The target was the acyl carrier protein of Amycolatopsis, with the sequence: MSLTVEKIHADVAELLGCDVAELKPETDLTDLGLDSMRIMGLVEQWRADGADTLEFADLAEQPNLGHWTKILTGNAA

The starting binder was a nanobody, numbered here sequentially along its chain: QVQLQESGGGLVQAGGSLRLSCAVSGSSFFILDMDWYRQAPGKQRELVASLDFFGGTKYADSVKGRFTITRDNAKNTVYLQMNSLKPEDTAVYYCHAFALPRRDYRNIANYWGQGTQVTVSS

The predicted pose of the binder on its target:
Amino acid sequence: MSLTVEKIHADVAELLGCDVAELKPETDLTDLGLDSMRIMGLVEQWRADGADTLEFADLAEQPNLGHWTKILTGNAA
Amino acid sequence: QVQLQESGGGLVQAGGSLRLSCAVSGSSFFILDMDWYRQAPGKQRELVASLDFFGGTKYADSVKGRFTITRDNAKNTVYLQMNSLKPEDTAVYYCHAFALPRRDYRNIANYWGQGTQVTVSS
């Protein structure tokens, strides 16, 4: 379980080809070019990084970093 | 398993219109993308229109402004509205889907329909 908020932001910025500074928690990532295949890429990557129960629907339901960081950082408490 | 069933093909005069349908059936699947491809005699299969999970669309240059892909989520059906048809649009049209089994988070699968013939006479 090595996923941090910083790693998640960096992975998304790299995937979308944008500056990390453009990634606010509320930004709809589909406005920055996120699509279903890119989400599957992140799911596969982040499963390998320790989020082994992550599903496509978990990310697709709310495609923004505010939601994603909550579900990925183990901050379920 | 996902099954794709195309309908709506046929013979039409140049300048006419057709609407293709692709009905999706199956259990425990999450559909990522749905696309229309076509293959004319002696040519390779080419992408015509694509509809992303989030509603984003893409079109081949040869059909932009004439073809529209849409989806009816309640019916699990994607459509291709084809207007201002030309003889060069004559082809077998195939529905294609990328899908994910909901209980198997690791494998994207490709599904193809059987194809529907569109013939545009001059």
């Amino acid at each position: 379980m090595s996923l941090t908020v910083e790693k998640i932001h960096a992975d998304v910025a790299e995937l979308l080809g944008c500056d990390v500074a453009e990634l606010k928690p509320e930004t709809d990532l589909t406005d920055l070019g996120l699509d279903s295949m890119r989400i599957m890429g992140l799911v596969e990557q982040w499963r390998a990084d320790g989020a082994d129960t992550l599903e496509f629907a978990d990310l697709a339901e709310q495609p923004n970093l505010g939601h994603w960081t909550k579900i990925l950082t183990g901050n379920a408490a | 398993q996902v099954q794709l069933q195309e309908s709506g093909g046929g013979l039409v005069q140049a300048g006419g219109s057709l609407r293709l349908s692709c009905a999706v059936s199956g259990s425990s699947f999450f559909i990522l993308d749905m696309d229309w491809y076509r293959q004319a005699p002696g040519k390779q299969r080419e992408l015509v229109a694509s509809l992303d999970f989030f509603g984003g669309t893409k079109y081949a240059d040869s059909v932009k402004g004439r073809f529209t892909i849409t989806r009816d989520n309640a019916k699990n059906t994607v459509y291709l509205q084809m207007n201002s048809l030309k003889p060069e649009d004559t082809a077998v049209y195939y529905c294609h889907a990328f899908a994910l089994p909901r209980r198997d988070y690791r494998n994207i699968a490709n599904y193809w329909g059987q194809g529907t013939q569109v013939t545009v006479s001059s």

All structures and effects on binding were computed predictions, and none was measured.

Under the first substitutions, L32I in CDR1 and Y105W in CDR3, predicted binding was about the same. Binder Leu32 had rested against target Met40 and Phe56, whereas isoleucine reached only Phe56. Binder Tyr105 had hydrogen-bonded to target Glu55 and, through its backbone, to Arg47; tryptophan gave up these bonds and lay along Met40, Val43, Glu44 and Arg47. The new packing may have offset the losses, and the starting design remained the current lead.

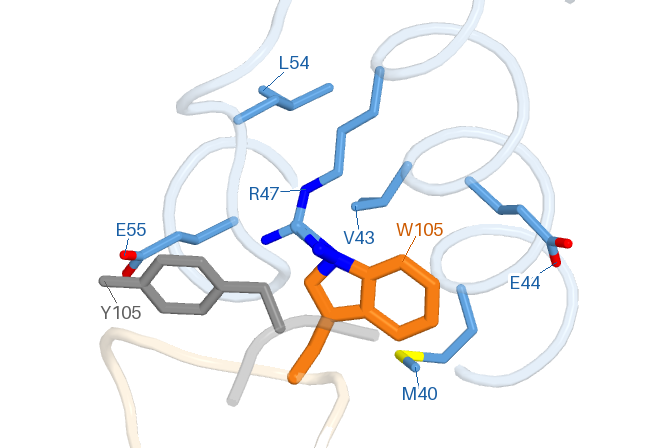
Y105W is shown with the old side chain in gray, the new one in orange, and target residues including Met40, Glu44, Arg47 and Glu55 in blue. The close-ups each come from a single predicted structure, whose polar contacts are dashed; some don't hold up in repeat predictions, and the text doesn't count them.

When F53T and F54M were introduced into CDR2, the prediction was impaired binding. Binder Phe53 had contacted target Phe56 and Ala60, while binder Phe54 had nestled among target Thr30, Asp35, Ile39, Ala60 and Pro63. The variant could not be placed reliably and was dropped. A small polar side chain and a flexible one probably replaced these rings poorly, although their effects were not separated.

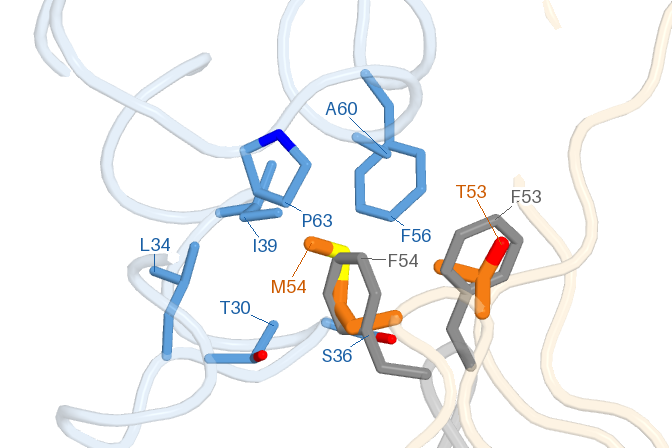
F53T and F54M are shown with target Thr30, Ile39, Phe56, Ala60 and Pro63.

For L32R, the computed change in binding was a decrease. The leucine had lain against target Met40 and Phe56, and with arginine no dependable binding geometry emerged. Burying a charge against those nonpolar side chains would plausibly be costly, and the current lead kept its leucine.

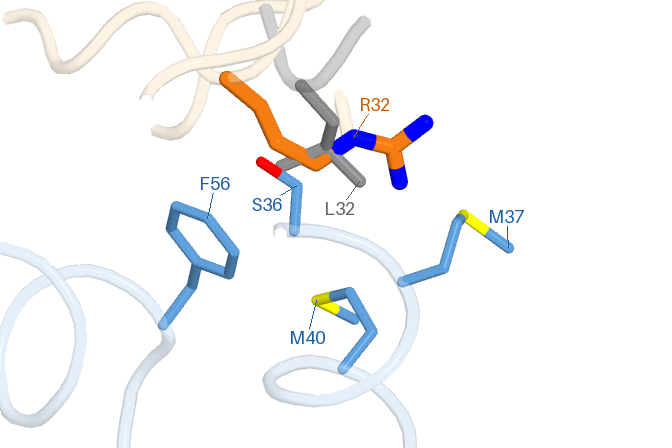
L32R is shown beside target Ser36, Met37, Met40 and Phe56.

Modelling suggested that F30I, in CDR1, enhanced recognition of the target. Binder Phe30 had made no lasting contact, but isoleucine settled against target Phe56. Elsewhere, the backbone of binder Tyr105 lost its hydrogen bond to target Arg47. The compact, branched side chain apparently fitted beside the target's ring well enough to outweigh that loss, and F30I was carried forward.

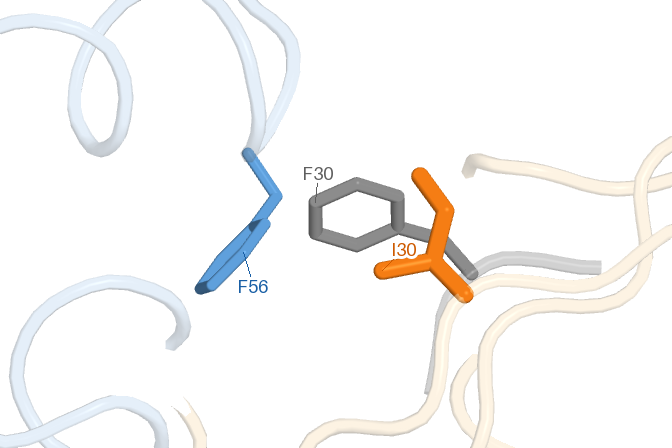
F30I is shown next to target Phe56.

The binder was next altered by D52N in CDR2, and its predicted grip was greatly loosened. Binder Asp52 had hydrogen-bonded to the backbone of target Ser36 while lying against the similarly charged Asp35. Asparagine removed that apparent repulsion, yet gave no trustworthy complex and was discarded. The carboxylate may have been the better hydrogen-bond acceptor at the start of the target helix, where backbone amides tend to be exposed.

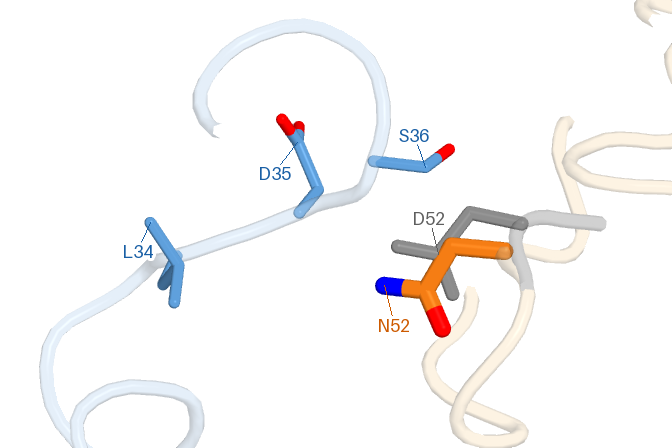
D52N is shown with target Leu34, Asp35 and Ser36.

With L32P and F54L together, modelled binding was far worse. In the current lead, binder Leu32 touched target Ser36, Met37 and Phe56 and made a backbone hydrogen bond to Ser36. Proline, which constrains the backbone and lacks an amide hydrogen, could have disrupted this arrangement, while leucine may have underfilled the site of binder Phe54. The variant's position was too uncertain to assign the damage, and neither substitution was kept.

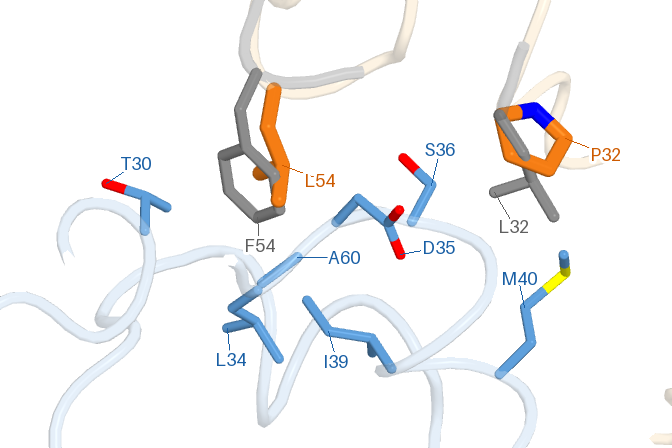
L32P and F54L are shown with target Thr30, Ser36, Ile39, Met40 and Ala60.

When F53V and F54Y were introduced, the computed verdict was severe impairment. Valine removed the ring that had met target Phe56 and Ala60, and tyrosine added a hydroxyl to the ring lodged near target Ile39 and Pro63. Lost packing, a poorly accommodated polar group or both might have been responsible, but no reliable structure distinguished them. The current lead was unchanged.

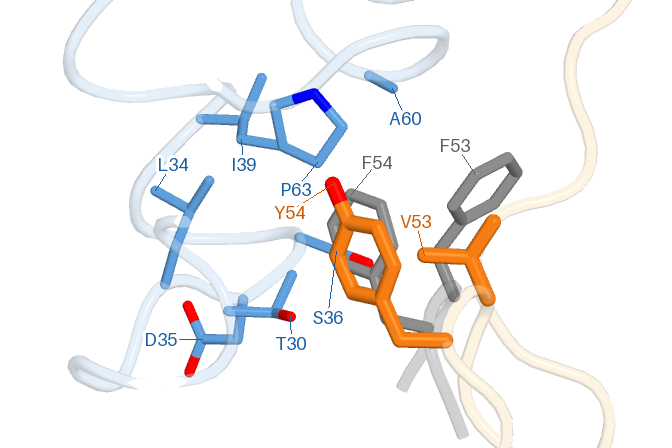
F53V and F54Y are shown with target Thr30, Asp35, Ile39, Ala60 and Pro63.

For F98R in CDR3, the predicted change in binding was an increase. Arginine leaned on target Met37 as phenylalanine had, presumably through the nonpolar part of its long side chain. Binder Leu32 shifted from target Met37 to Met40, and binder Asp52 gained a hydrogen bond to target Ser36 as binder Asp33 lost its own. With no new salt bridge, the benefit may have come from this rearrangement. F98R joined the current lead.

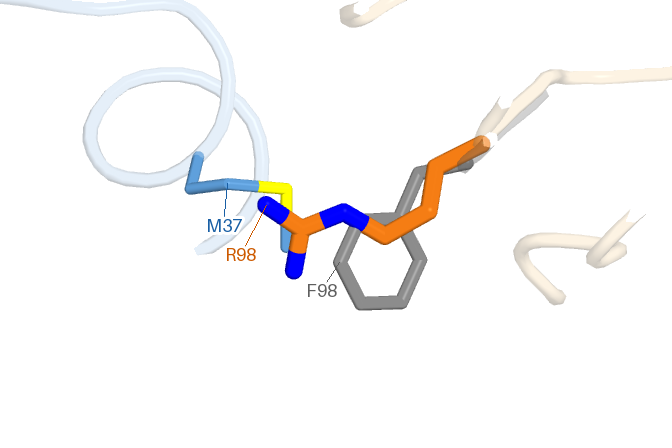
F98R is shown beside target Met37.

At the next step, the calculations suggested that F29L in CDR1 improved recognition. Neither phenylalanine nor leucine touched the target consistently, but binder Arg103 in CDR3 acquired a salt bridge with target Asp58. The effect was probably indirect, perhaps through the way the binder's loops sat together, and the substitution was retained.

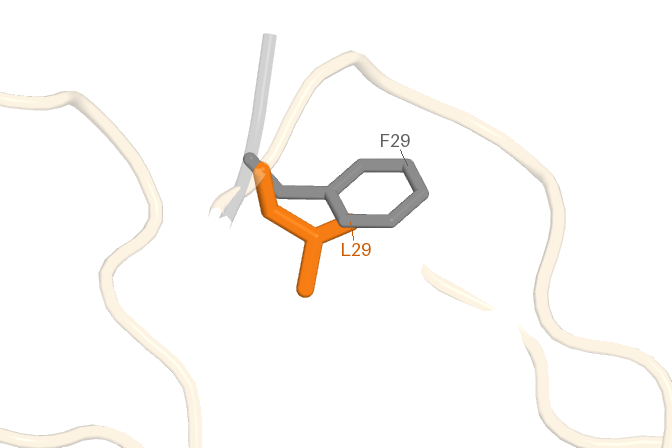
F29L is shown with no target residue close enough to be drawn.

The binder was then given F54H, and its modelled hold on the target was much weakened. Phenylalanine had occupied the site between target Thr30, Asp35, Ile39, Ala60 and Pro63, whereas the histidine variant had no well-defined placement and was set aside. Histidine is aromatic but smaller and more polar, so a ring alone appeared insufficient here.

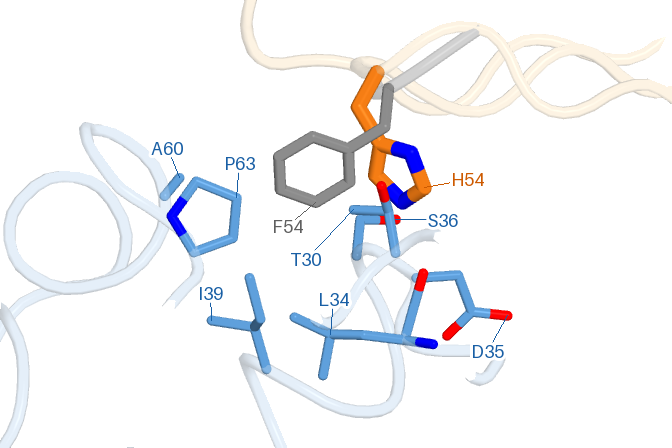
F54H is shown laid onto the earlier design's pose, with target Thr30, Asp35, Ile39, Ala60 and Pro63.

Under M34A in CDR1, expected binding was worse. Neither side chain made a persistent target contact, yet the salt bridge between binder Arg103 and target Asp58 disappeared. This position commonly points into a nanobody's core, so shortening it may have removed support from the binding loops. The methionine stayed.

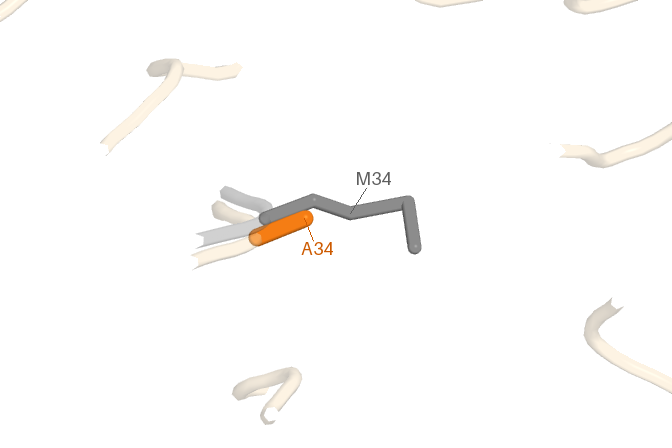
M34A is shown without target residues, none being near enough to draw.

When F53L was introduced alone, binding was predicted to suffer severely. The ring of binder Phe53 had covered target Phe56 and Ala60, and without it the complex could not be modelled with confidence. Because leucine is also hydrophobic, the broad, flat shape of phenylalanine seemed to matter, consistent with the earlier pairs containing threonine or valine here. The substitution was not adopted.

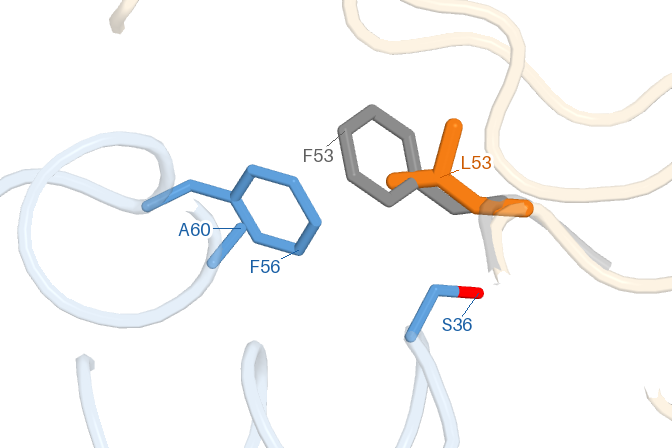
F53L is shown with target Ser36, Phe56 and Ala60.

For D33I in CDR1 combined with A99L in CDR3, computed binding increased. Binder Asp33 had by then only grazed target Ser36 and Met37, whereas isoleucine packed against Met37, which binder Arg98 ceased to contact. Binder position 99 had no steady contact as either alanine or leucine. Replacing an underused charge with a nonpolar neighbour for methionine was a plausible explanation, but an indirect contribution from A99L could not be excluded. Both substitutions entered the current lead.

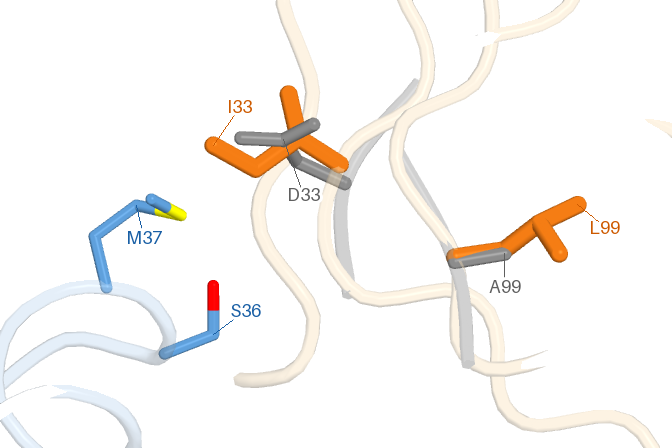
D33I and A99L are shown with target Ser36 and Met37.

The model indicated that L32V strongly hindered recognition. Valine kept the backbone hydrogen bond to target Ser36 and the contacts with Met40 and Phe56, but no longer packed against Ser36. Packing was also lost between binder Asp52, Leu100 and Arg106 and target Asp35, Met40 and Arg47, respectively. New backbone hydrogen bonds from binder Phe53 to target Ser36 and from binder Arg106 to target Arg47 did not compensate, nor did a salt bridge between binder Arg103 and target Glu61. The shorter side chain may have reseated the interface less snugly, and leucine was retained.

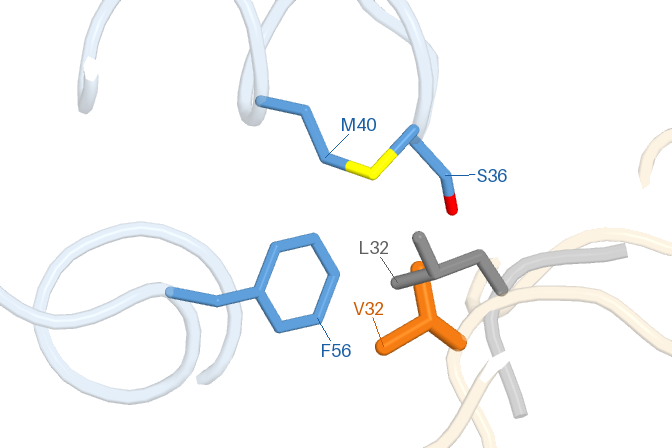
L32V is shown with target Ser36, Met40 and Phe56.

The binder was altered by F54I, which sharply loosened its predicted grip. The phenylalanine had spanned the site from target Thr30 and Ile39 to Ala60 and Pro63, and no credible arrangement emerged with isoleucine. As with histidine, the smaller replacement probably failed to fill that space, in this case despite being nonpolar. The current lead stood.

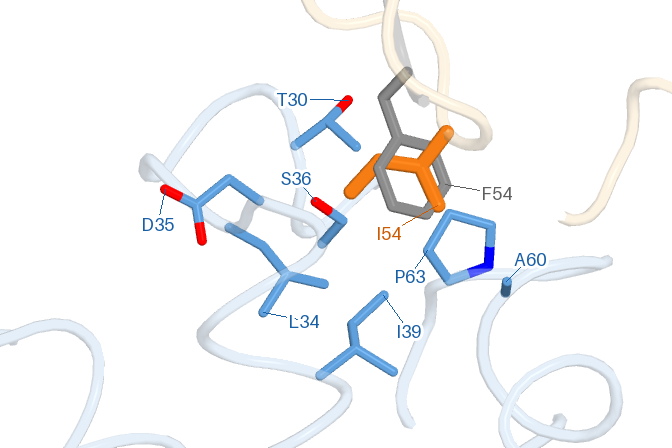
F54I is shown among target Thr30, Asp35, Ile39, Ala60 and Pro63.

Under I30L, computed binding was far worse. Leucine still met target Phe56, so the local contact did not explain the decline. However, binder Arg103 lost its salt bridges with target Glu55 and Asp58, suggesting that a change of branching in CDR1 could affect how CDR3 met the target. Isoleucine was kept.

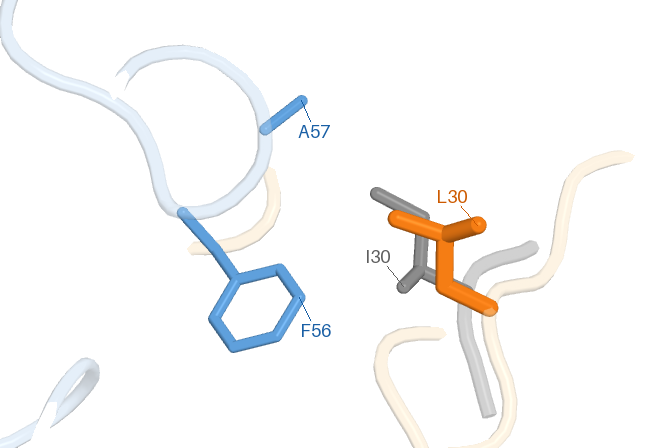
I30L is shown beside target Phe56 and Ala57.

The best design overall carried F29L, F30I, D33I, F98R and A99L. Its interface was modelled with confidence, and it was predicted to bind far better than the starting nanobody.

Its sequence was: QVQLQESGGGLVQAGGSLRLSCAVSGSSLIILIMDWYRQAPGKQRELVASLDFFGGTKYADSVKGRFTITRDNAKNTVYLQMNSLKPEDTAVYYCHARLLPRRDYRNIANYWGQGTQVTVSS

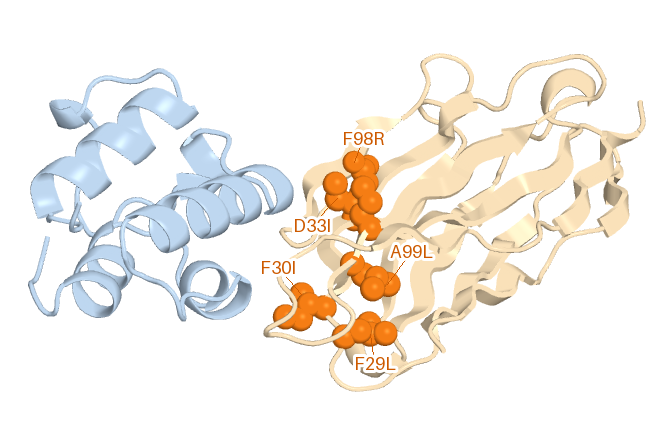
The whole final complex is shown with the target in pale blue, the binder in pale orange, and side chains that differ from the start as orange spheres.

Taken together, the predictions favored a binder that covered the nonpolar faces of the target's helices with closely fitting side chains. In CDR2, they favored Phe53 against target Phe56 and Ala60, and Phe54 in the site around target Ile39 and Pro63; every variant that replaced either ring fared worse. Binder Asp52, hydrogen-bonded to target Ser36, was preferred to asparagine despite the neighbouring negative charge. In CDR1, the preferred residues were Ile30 against target Phe56 and Leu32 against target Ser36, Met40 and Phe56. Binder Ile33, tested only together with Leu99, covered target Met37.

CDR3 completed the nonpolar surface with Leu100 and Ile108 around target Met40, while binder Arg103 paired with target Glu55 and Asp58. These binder positions were never substituted, but the bridge to Asp58 appeared or vanished alongside several gains and losses in predicted binding. Outside the final contacts, the predictions preferred binder Leu29, Met34 and Arg98 to the alternatives tried. They disfavored a charged or shortened side chain at binder position 32, smaller or more polar replacements for the CDR2 rings, and truncation at position 34. Even an exchange as conservative as isoleucine to leucine at position 30 carried a large predicted cost, so side-chain shape appeared to matter alongside hydrophobicity.